A minibinder against aspartate 1-decarboxylase

A protein surface that mixes charged side chains, small nonpolar groups and exposed backbone poses a problem of exchange: a binder must displace water and compensate the polar groups that lose it. The target here, aspartate 1-decarboxylase from the TACK group of archaea, presents such a surface across several strands and loops.

Target sequence: MPIVLRAKIHGAVVTRKNLEYEGSLTLGEDLLEASGIWPYERVEVYNINNGARFSTYVIKGEPGAVELNGAAARLGEVGDRLIIAAYECVSAPIKPRIVLVRDNKPYKVL

The starting design is a helical minibinder of 74 residues: GVEAAVAALTPRERRDLLRELARLLSERGGRPSPQALRNIVRVVLSRLADKYPGIRRLHRAASEEFDRIEAAEQ

Predicted starting complex, target first:
């Protein structure tokens, strides 16, 4: 069974790094709502600025928050732009939900 | 433009803007690239624009200027 893109958030800008926290990615609740990504869902993160790619889980934050927690904090800087992708194992093709981000707010859902 | 929008900020708007910019910049391990700085400024202005009319006007002006700069870079 193929693993396919289910949801993507494109262009989120890192606003904080928390080295002392549990490893995770904090995303604003508006981005979670727009993308359909759930708190604690496993995501792949691609850092546009430095090319880093890593897996983590999401926790809910206030609108505008994009935070690299724990070991993830070593993989980016405040001001870096991220792609956050969720994948799903499926038996039939699906249409992914793609959220374009502007200024850390959902801008357009494709 | 941007200069007029900055000049029109109230003292409270200016203080809150500078505080938030300083917070994000202080968390970096080094000087941001011009693009990273624009990203930070956009996000900070967007966050404060809902609360502060002067910052909303500045956000609009800065976004237009940054879009112009970024189009010329391509």
């Amino acid at each position: 069974m193929p693993i396919v893109l289910r949801a993507k958030i494109h262009g989120a800008v890192v606003t904080r790094k928390n080295l002392e926290y549990e490893g995770s990615l904090t995303l604003g609740e508006d981005l979670l709502e727009a993308s359909g990504i759930w708190p604690y869902e496993r995501v792949e993160v691609y850092n546009i600025n430095n090319g880093a790619r890593f897996s983590t889980y999401v926790i809910k934050g206030e609108p505008g928050a994009v935070e690299l927690n724990g070991a993830a904090a070593r993989l980016g800087e405040v001001g870096d732009r991220l792609i956050i992708a969720a994948y799903e194992c499926v038996s039939a093709p699906i249409k992914p939900r793609i959220v374009l981000v502007r200024d850390n707010k959902p801008y357009k859902v494709l | 433009g941007v200069e007029a929008a900055v000049a029109a900020l109230t003292p409270r708007e200016r203080r809150d803007l500078l505080r938030e910019l300083a917070r994000l910049l202080s968390e970096r391990g080094g000087r941001p690239s011009p693009q990273a700085l624009r990203n930070i400024v956009r996000v900070v202005l967007s966050r404060l624009a809902d609360k502060y009319p002067g910052i909303r006007r500045l956000h609009r002006a800065a976004s237009e200027e940054f879009d112009r700069i970024e189009a010329a870079e391509q």

The binder's second helix and the loop after it lie against target Thr15, Arg16, Glu77 and Val78. Its third helix runs from target Gly79 past Val13 to Asp103 and Lys105, and its fourth reaches target Arg102 and Asp103. All structures and outcomes described here are computed, and none is measured in an experiment.

The first design combines E27D and S46L, and there is reason to expect that they make binding much weaker. Binder Glu27 lies against target Arg16 and forms a salt bridge with it, whereas aspartate, one methylene shorter, only grazes that region. Binder Leu46 keeps the serine's contact with target Asp103 and also reaches Lys105, which loses its salt bridge to binder Asp50. The broken charge pairs are a plausible cause, but neither substitution can be singled out. The starting design remains the running best.

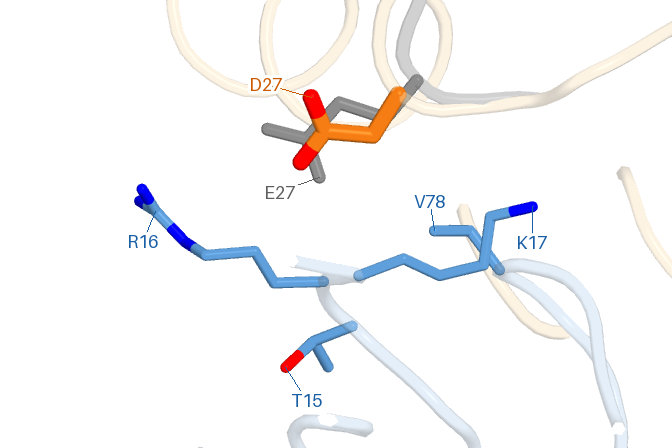
E27D beside target Thr15, Arg16, Lys17 and Val78, with the old side chain in gray, the new one in orange and target residues in blue. In every panel, a dashed line is a polar contact in that particular model; the description keeps to bonds found in a majority of the models.

Relative to the running best, V41A is predicted to bind about the same. Neither valine nor alanine makes steady contact with the target from this position in the third helix. Binder Arg42 stops resting against target Asp103, and binder Asp50 loses its salt bridge with target Lys105, at no evident cost. The substitution is not carried forward.

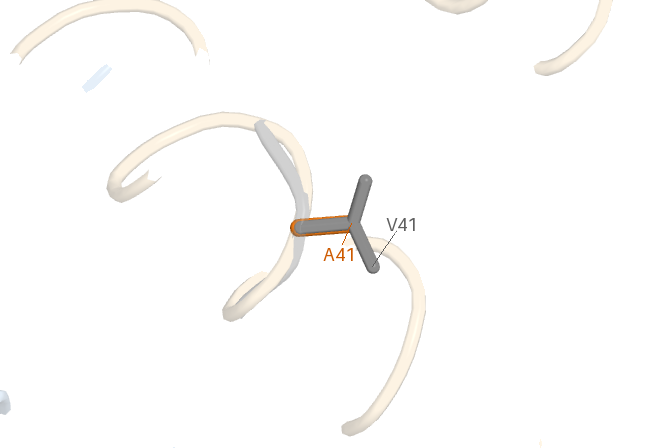
V41A, with no target residue close enough to be drawn.

With A36V, predicted binding improves. Binder Ala36, in the third helix, scarcely reaches target Gly79, while valine settles against it. Glycine has no side chain to shield its backbone, so the added methyl groups may fill space above it. Salt bridges also appear between binder Arg28 and target Asp80, and between binder Arg42 and target Asp103. This design becomes the running best.

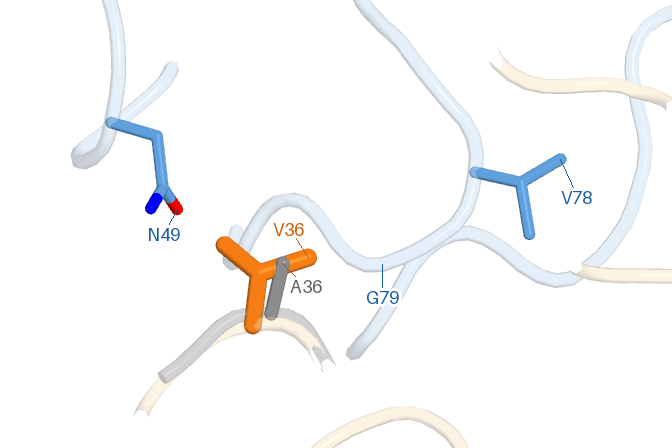
A36V near target Asn49, Val78 and Gly79.

Following V43A, the target is expected to be bound far worse than by the running best. Binder Val43 sits against target Val13, Asp103 and Asn104, joining the third helix to both a strand and a loop. With alanine, the binder cannot be placed on the target with confidence. The likely inference is that removing two methyl groups leaves a gap where close packing is needed. Valine stays.

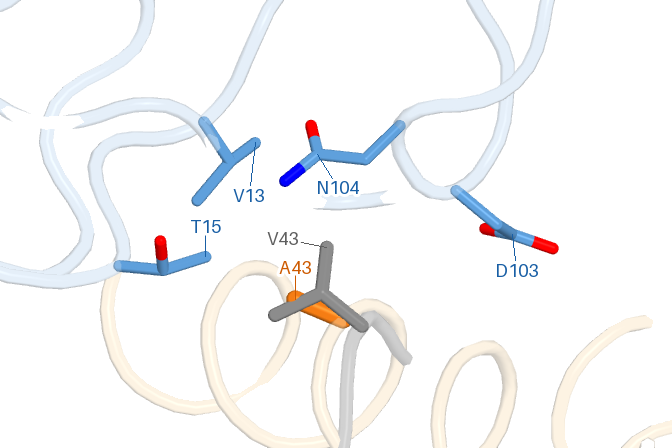
V43A among target Val13, Thr15, Asp103 and Asn104.

There is reason to expect that R28Y makes binding much weaker. From the binder's loop, Arg28 lies along target Glu77 and Val78, hydrogen-bonds to the Val78 backbone and pairs with Asp80. The tyrosine design has no reliable bound arrangement in which to examine contacts. A rigid, neutral ring presumably suits this acidic stretch less well than a flexible, positively charged chain, and arginine is retained.

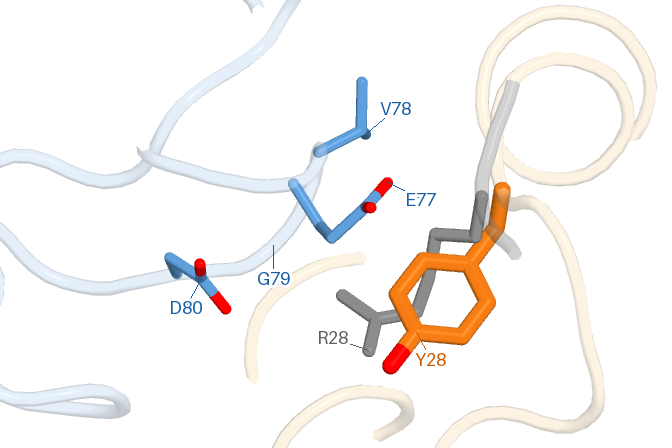
R28Y beside target Glu77, Val78, Gly79 and Asp80.

Relative to the running best, R23E is predicted to bind worse. Binder Arg23, in the second helix, lies close to the like charge of target Arg16, yet glutamate finds no steady contact with that residue or any other on the target. Farther away, binder Arg42 loses its packing and salt bridge with target Asp103, and binder Ser46 shifts its hydrogen bond from the Asp103 backbone to target Lys105. Reversing a charge apparently gains little when no new pair forms. The design is set aside.

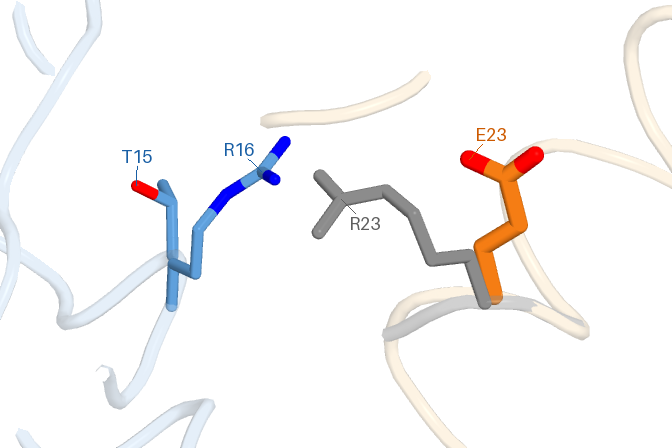
R23E near target Thr15 and Arg16.

With L24A and G29N together, modelled binding improves. Binder Leu24 rests on target Val78, which alanine only brushes. In the binder's loop, Asn29 preserves the backbone hydrogen bond that glycine makes to target Glu77. Binder Asn39 gains packing against target Gly79, while binder Arg28 gives up its salt bridge with target Asp80, suggesting that this pair is dispensable. The contacts do not clearly explain the gain or assign it to either substitution. Both enter the running best.

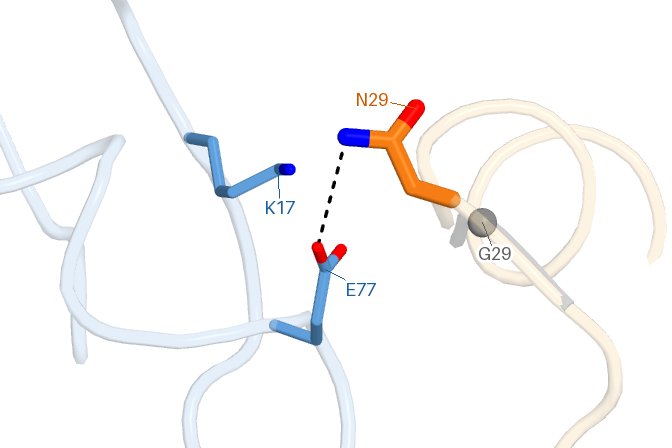
G29N near target Lys17 and Glu77.

Following V36L and D50E, the target is predicted to be bound far worse than by the running best. Before the change, binder Val36 covers target Gly79 and binder Asp50 pairs with target Lys105; afterward, the binder's placement is uncertain. Each substitution keeps the chemical class of its side chain but adds a carbon. Leucine may be too large for the space over the glycine, although its effect cannot be separated from that of the glutamate. Neither is kept.

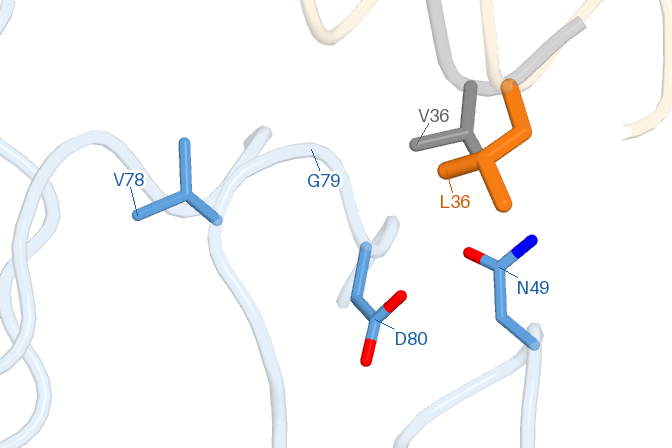
V36L near target Asn49, Val78, Gly79 and Asp80.

There is reason to expect that I40V makes binding much weaker. Binder Ile40, in the third helix, fits against target Val78 and Gly79, and the shorter valine hardly reaches them. The binder shifts, losing the salt bridge from its Glu27 to target Arg16 and the backbone hydrogen bond from its Asn29 to target Glu77. New contacts, including one from binder Arg47 to the backbone of target Thr15, evidently do not compensate. Isoleucine's extra carbon seems to help seat the whole binder, and the running best is unchanged.

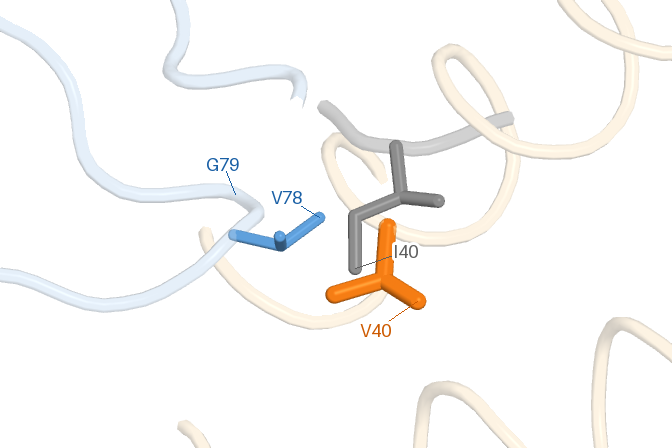
I40V beside target Val78 and Gly79.

Relative to the running best, the design with R31P and Q35E is predicted to bind better. Neither arginine nor proline at binder loop position 31 touches the target steadily. Nor does binder Gln35, and its glutamate replacement only skims target Asn49. Elsewhere, binder Glu27 gains packing against target Val78, and binder Asn29 against target Glu77. Proline might restrict the loop to a favorable shape, but the direct contacts leave the gain unexplained, and either substitution could be responsible. This design becomes the running best.

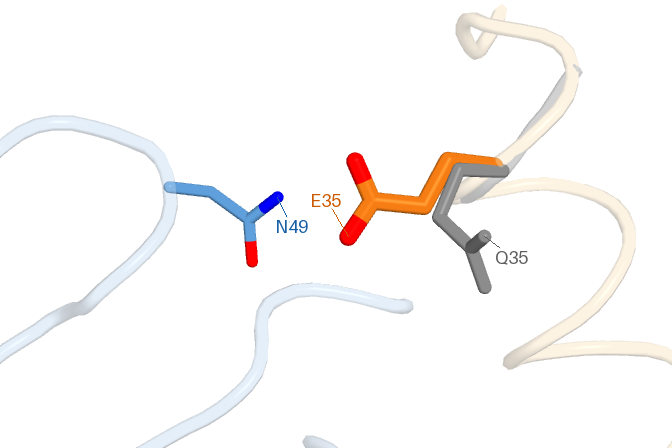
Q35E near target Asn49.

With E35Y and N39R, predicted binding weakens. Binder Tyr35 loses the glutamate's faint contact with target Asn49. Binder Asn39 nestles against target Val13, Gly79 and Arg81 and hydrogen-bonds to the Gly79 backbone. Arginine keeps that bond but brings a positive charge close to target Arg81, and neither it nor binder Val36 now packs against target Gly79. Repulsion and a looser fit may both contribute, though the tyrosine could share the blame. Both substitutions are dropped.

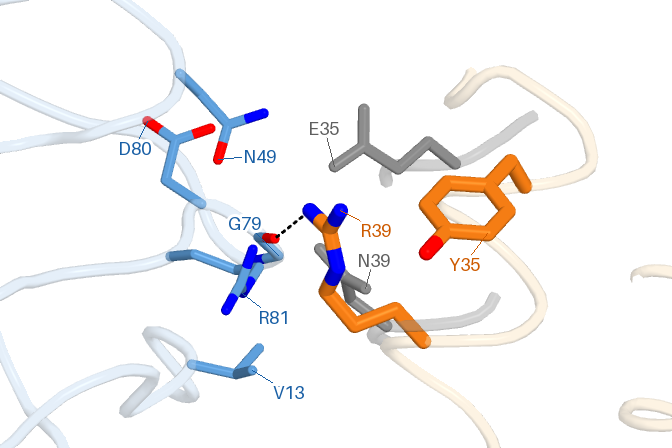
N39R and E35Y with target Val13, Asn49, Gly79, Asp80 and Arg81.

Following D50P, the target is expected to be bound about as well as by the running best. Binder Asp50 forms a salt bridge with target Lys105, whereas proline has no lasting contact with the target. This charge pair therefore appears to contribute little, perhaps because water solvates the separate charges nearly as well. The running best keeps its aspartate.

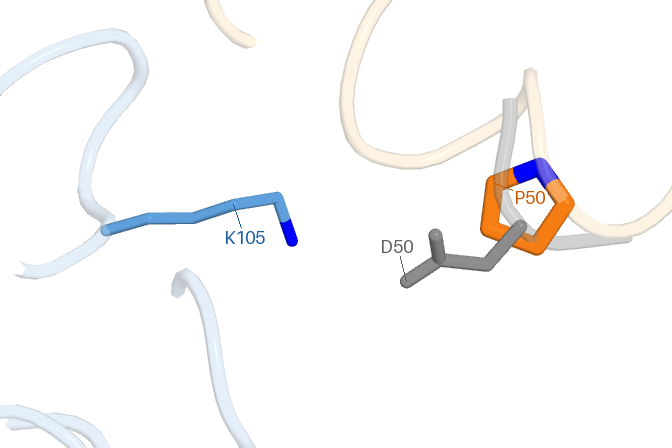
D50P near target Lys105.

There is reason to expect that R28F makes binding much weaker. In the running best, binder Arg28 lies against target Glu77 and hydrogen-bonds to the Val78 backbone. Phenylalanine rests on target Val78, but its ring cannot supply that bond. Hydrogen bonds from binder Arg23 to target Thr15 and from binder Glu27 to target Lys17 also disappear. As with tyrosine, an aromatic surface seems a poor exchange for arginine's polar end, and the design is discarded.

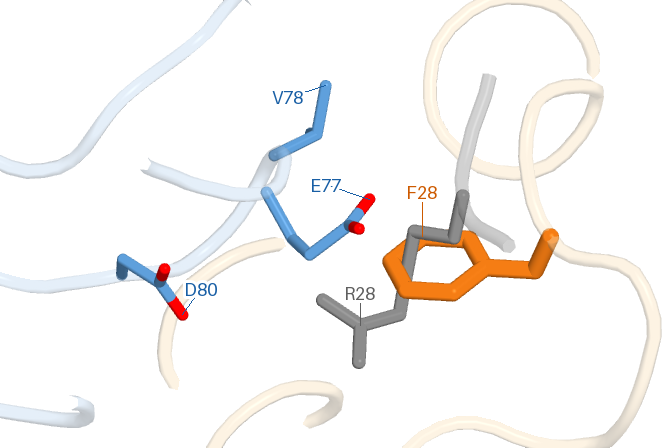
R28F beside target Glu77, Val78 and Asp80.

Relative to the running best, S46E is expected to bind worse. Binder Ser46 sits against target Asp103 and hydrogen-bonds to its backbone. Glutamate gains a salt bridge with target Lys105, but forfeits the hydrogen bond and places its carboxylate near that of Asp103. The new attraction apparently fails to repay these costs, so serine stays.

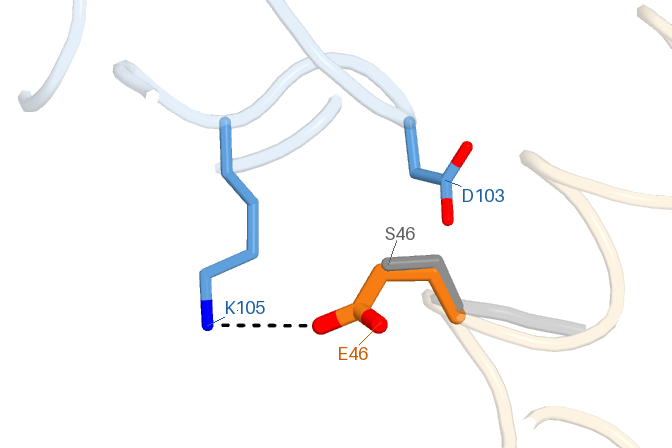
S46E near target Asp103 and Lys105.

With A24S and R28Q, computed binding weakens sharply. Binder Ser24, like alanine, only grazes target Val78. Binder Gln28 keeps the hydrogen bond to the Val78 backbone but loses arginine's packing against target Glu77. Binder Arg23 also loses its bond to the backbone of target Thr15, and binder Asn29 its backbone bond to target Glu77. Although the serine's part is not isolated, the result suggests that position 28 needs arginine's length or charge as well as a hydrogen-bond donor. Neither substitution is kept.

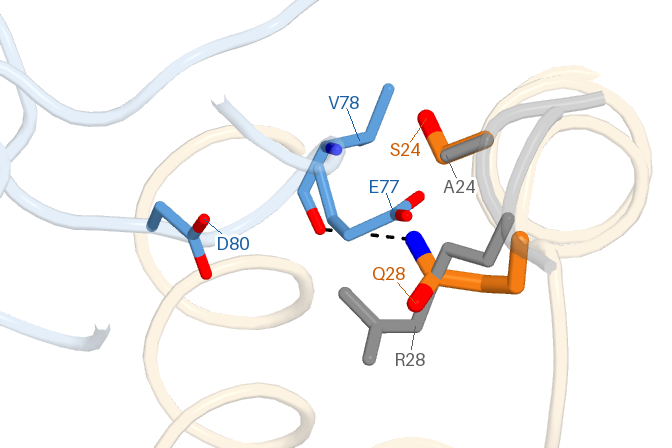
R28Q and A24S with target Glu77, Val78 and Asp80.

Following N29L and N39Y, the target is predicted to be bound far worse than by the running best. Binder Leu29 still touches target Glu77 but lacks the hydrogen bonds made by the asparagine's backbone and side chain. Binder Tyr39 still lies against target Val13 and Arg81 but loses both packing and hydrogen bonding at Gly79. Each substitution replaces a compact amide with a less polar group, which may leave polar atoms on the target unsatisfied. Their separate costs are unknown, and both are rejected.

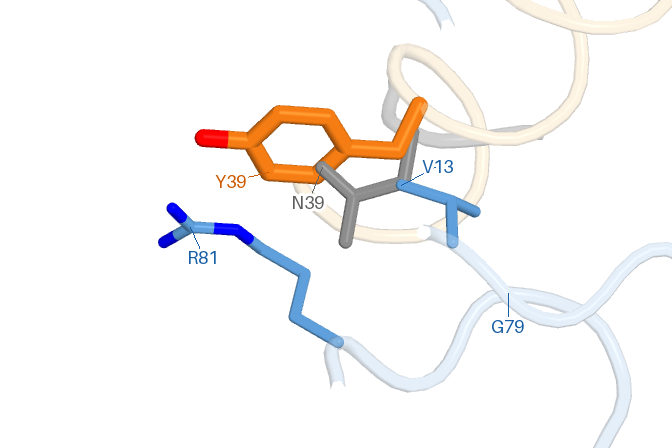
N39Y among target Val13, Gly79 and Arg81.

The best design overall carries L24A, G29N, R31P, Q35E and A36V, and is predicted to bind far better than the starting design. Its sequence is: GVEAAVAALTPRERRDLLRELARALSERNGPPSPEVLRNIVRVVLSRLADKYPGIRRLHRAASEEFDRIEAAEQ

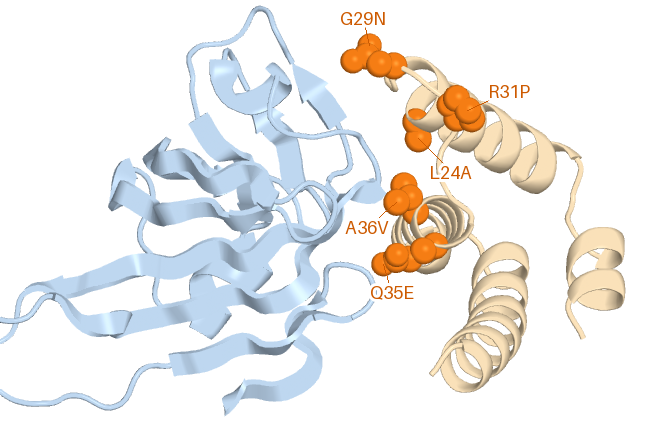
The whole final complex, with the target in pale blue, the binder in pale orange and the side chains that differ from the start as orange spheres.

The predictions favor a binder whose third helix brings closely sized aliphatic side chains to the target: Val36 over target Gly79, Ile40 against target Val78 and Gly79, and Val43 against target Val13, Asp103 and Asn104. Shortening the side chain at position 40 or 43 carries a large predicted cost. At position 36 valine is preferred to alanine, while the evidence against leucine comes only from a paired substitution.

Around this packing, the predictions favor polar groups that engage the target's loops, especially their backbone. Binder Arg28 bonds to target Val78, binder Asn39 to target Gly79 and binder Ser46 to target Asp103, while binder Asn29 engages target Glu77 and binder Glu27 reaches target Arg16 on a strand. Support is most direct for Arg28 and Ser46, since the others change only alongside a second substitution. Aromatic rings at binder position 28 and glutamate at 23 or 46 are disfavored, as, less certainly, are large side chains at 39. A salt bridge to target Asp80 or Lys105 appears optional, and the predictions give no reason to sacrifice close packing or a backbone hydrogen bond to obtain one.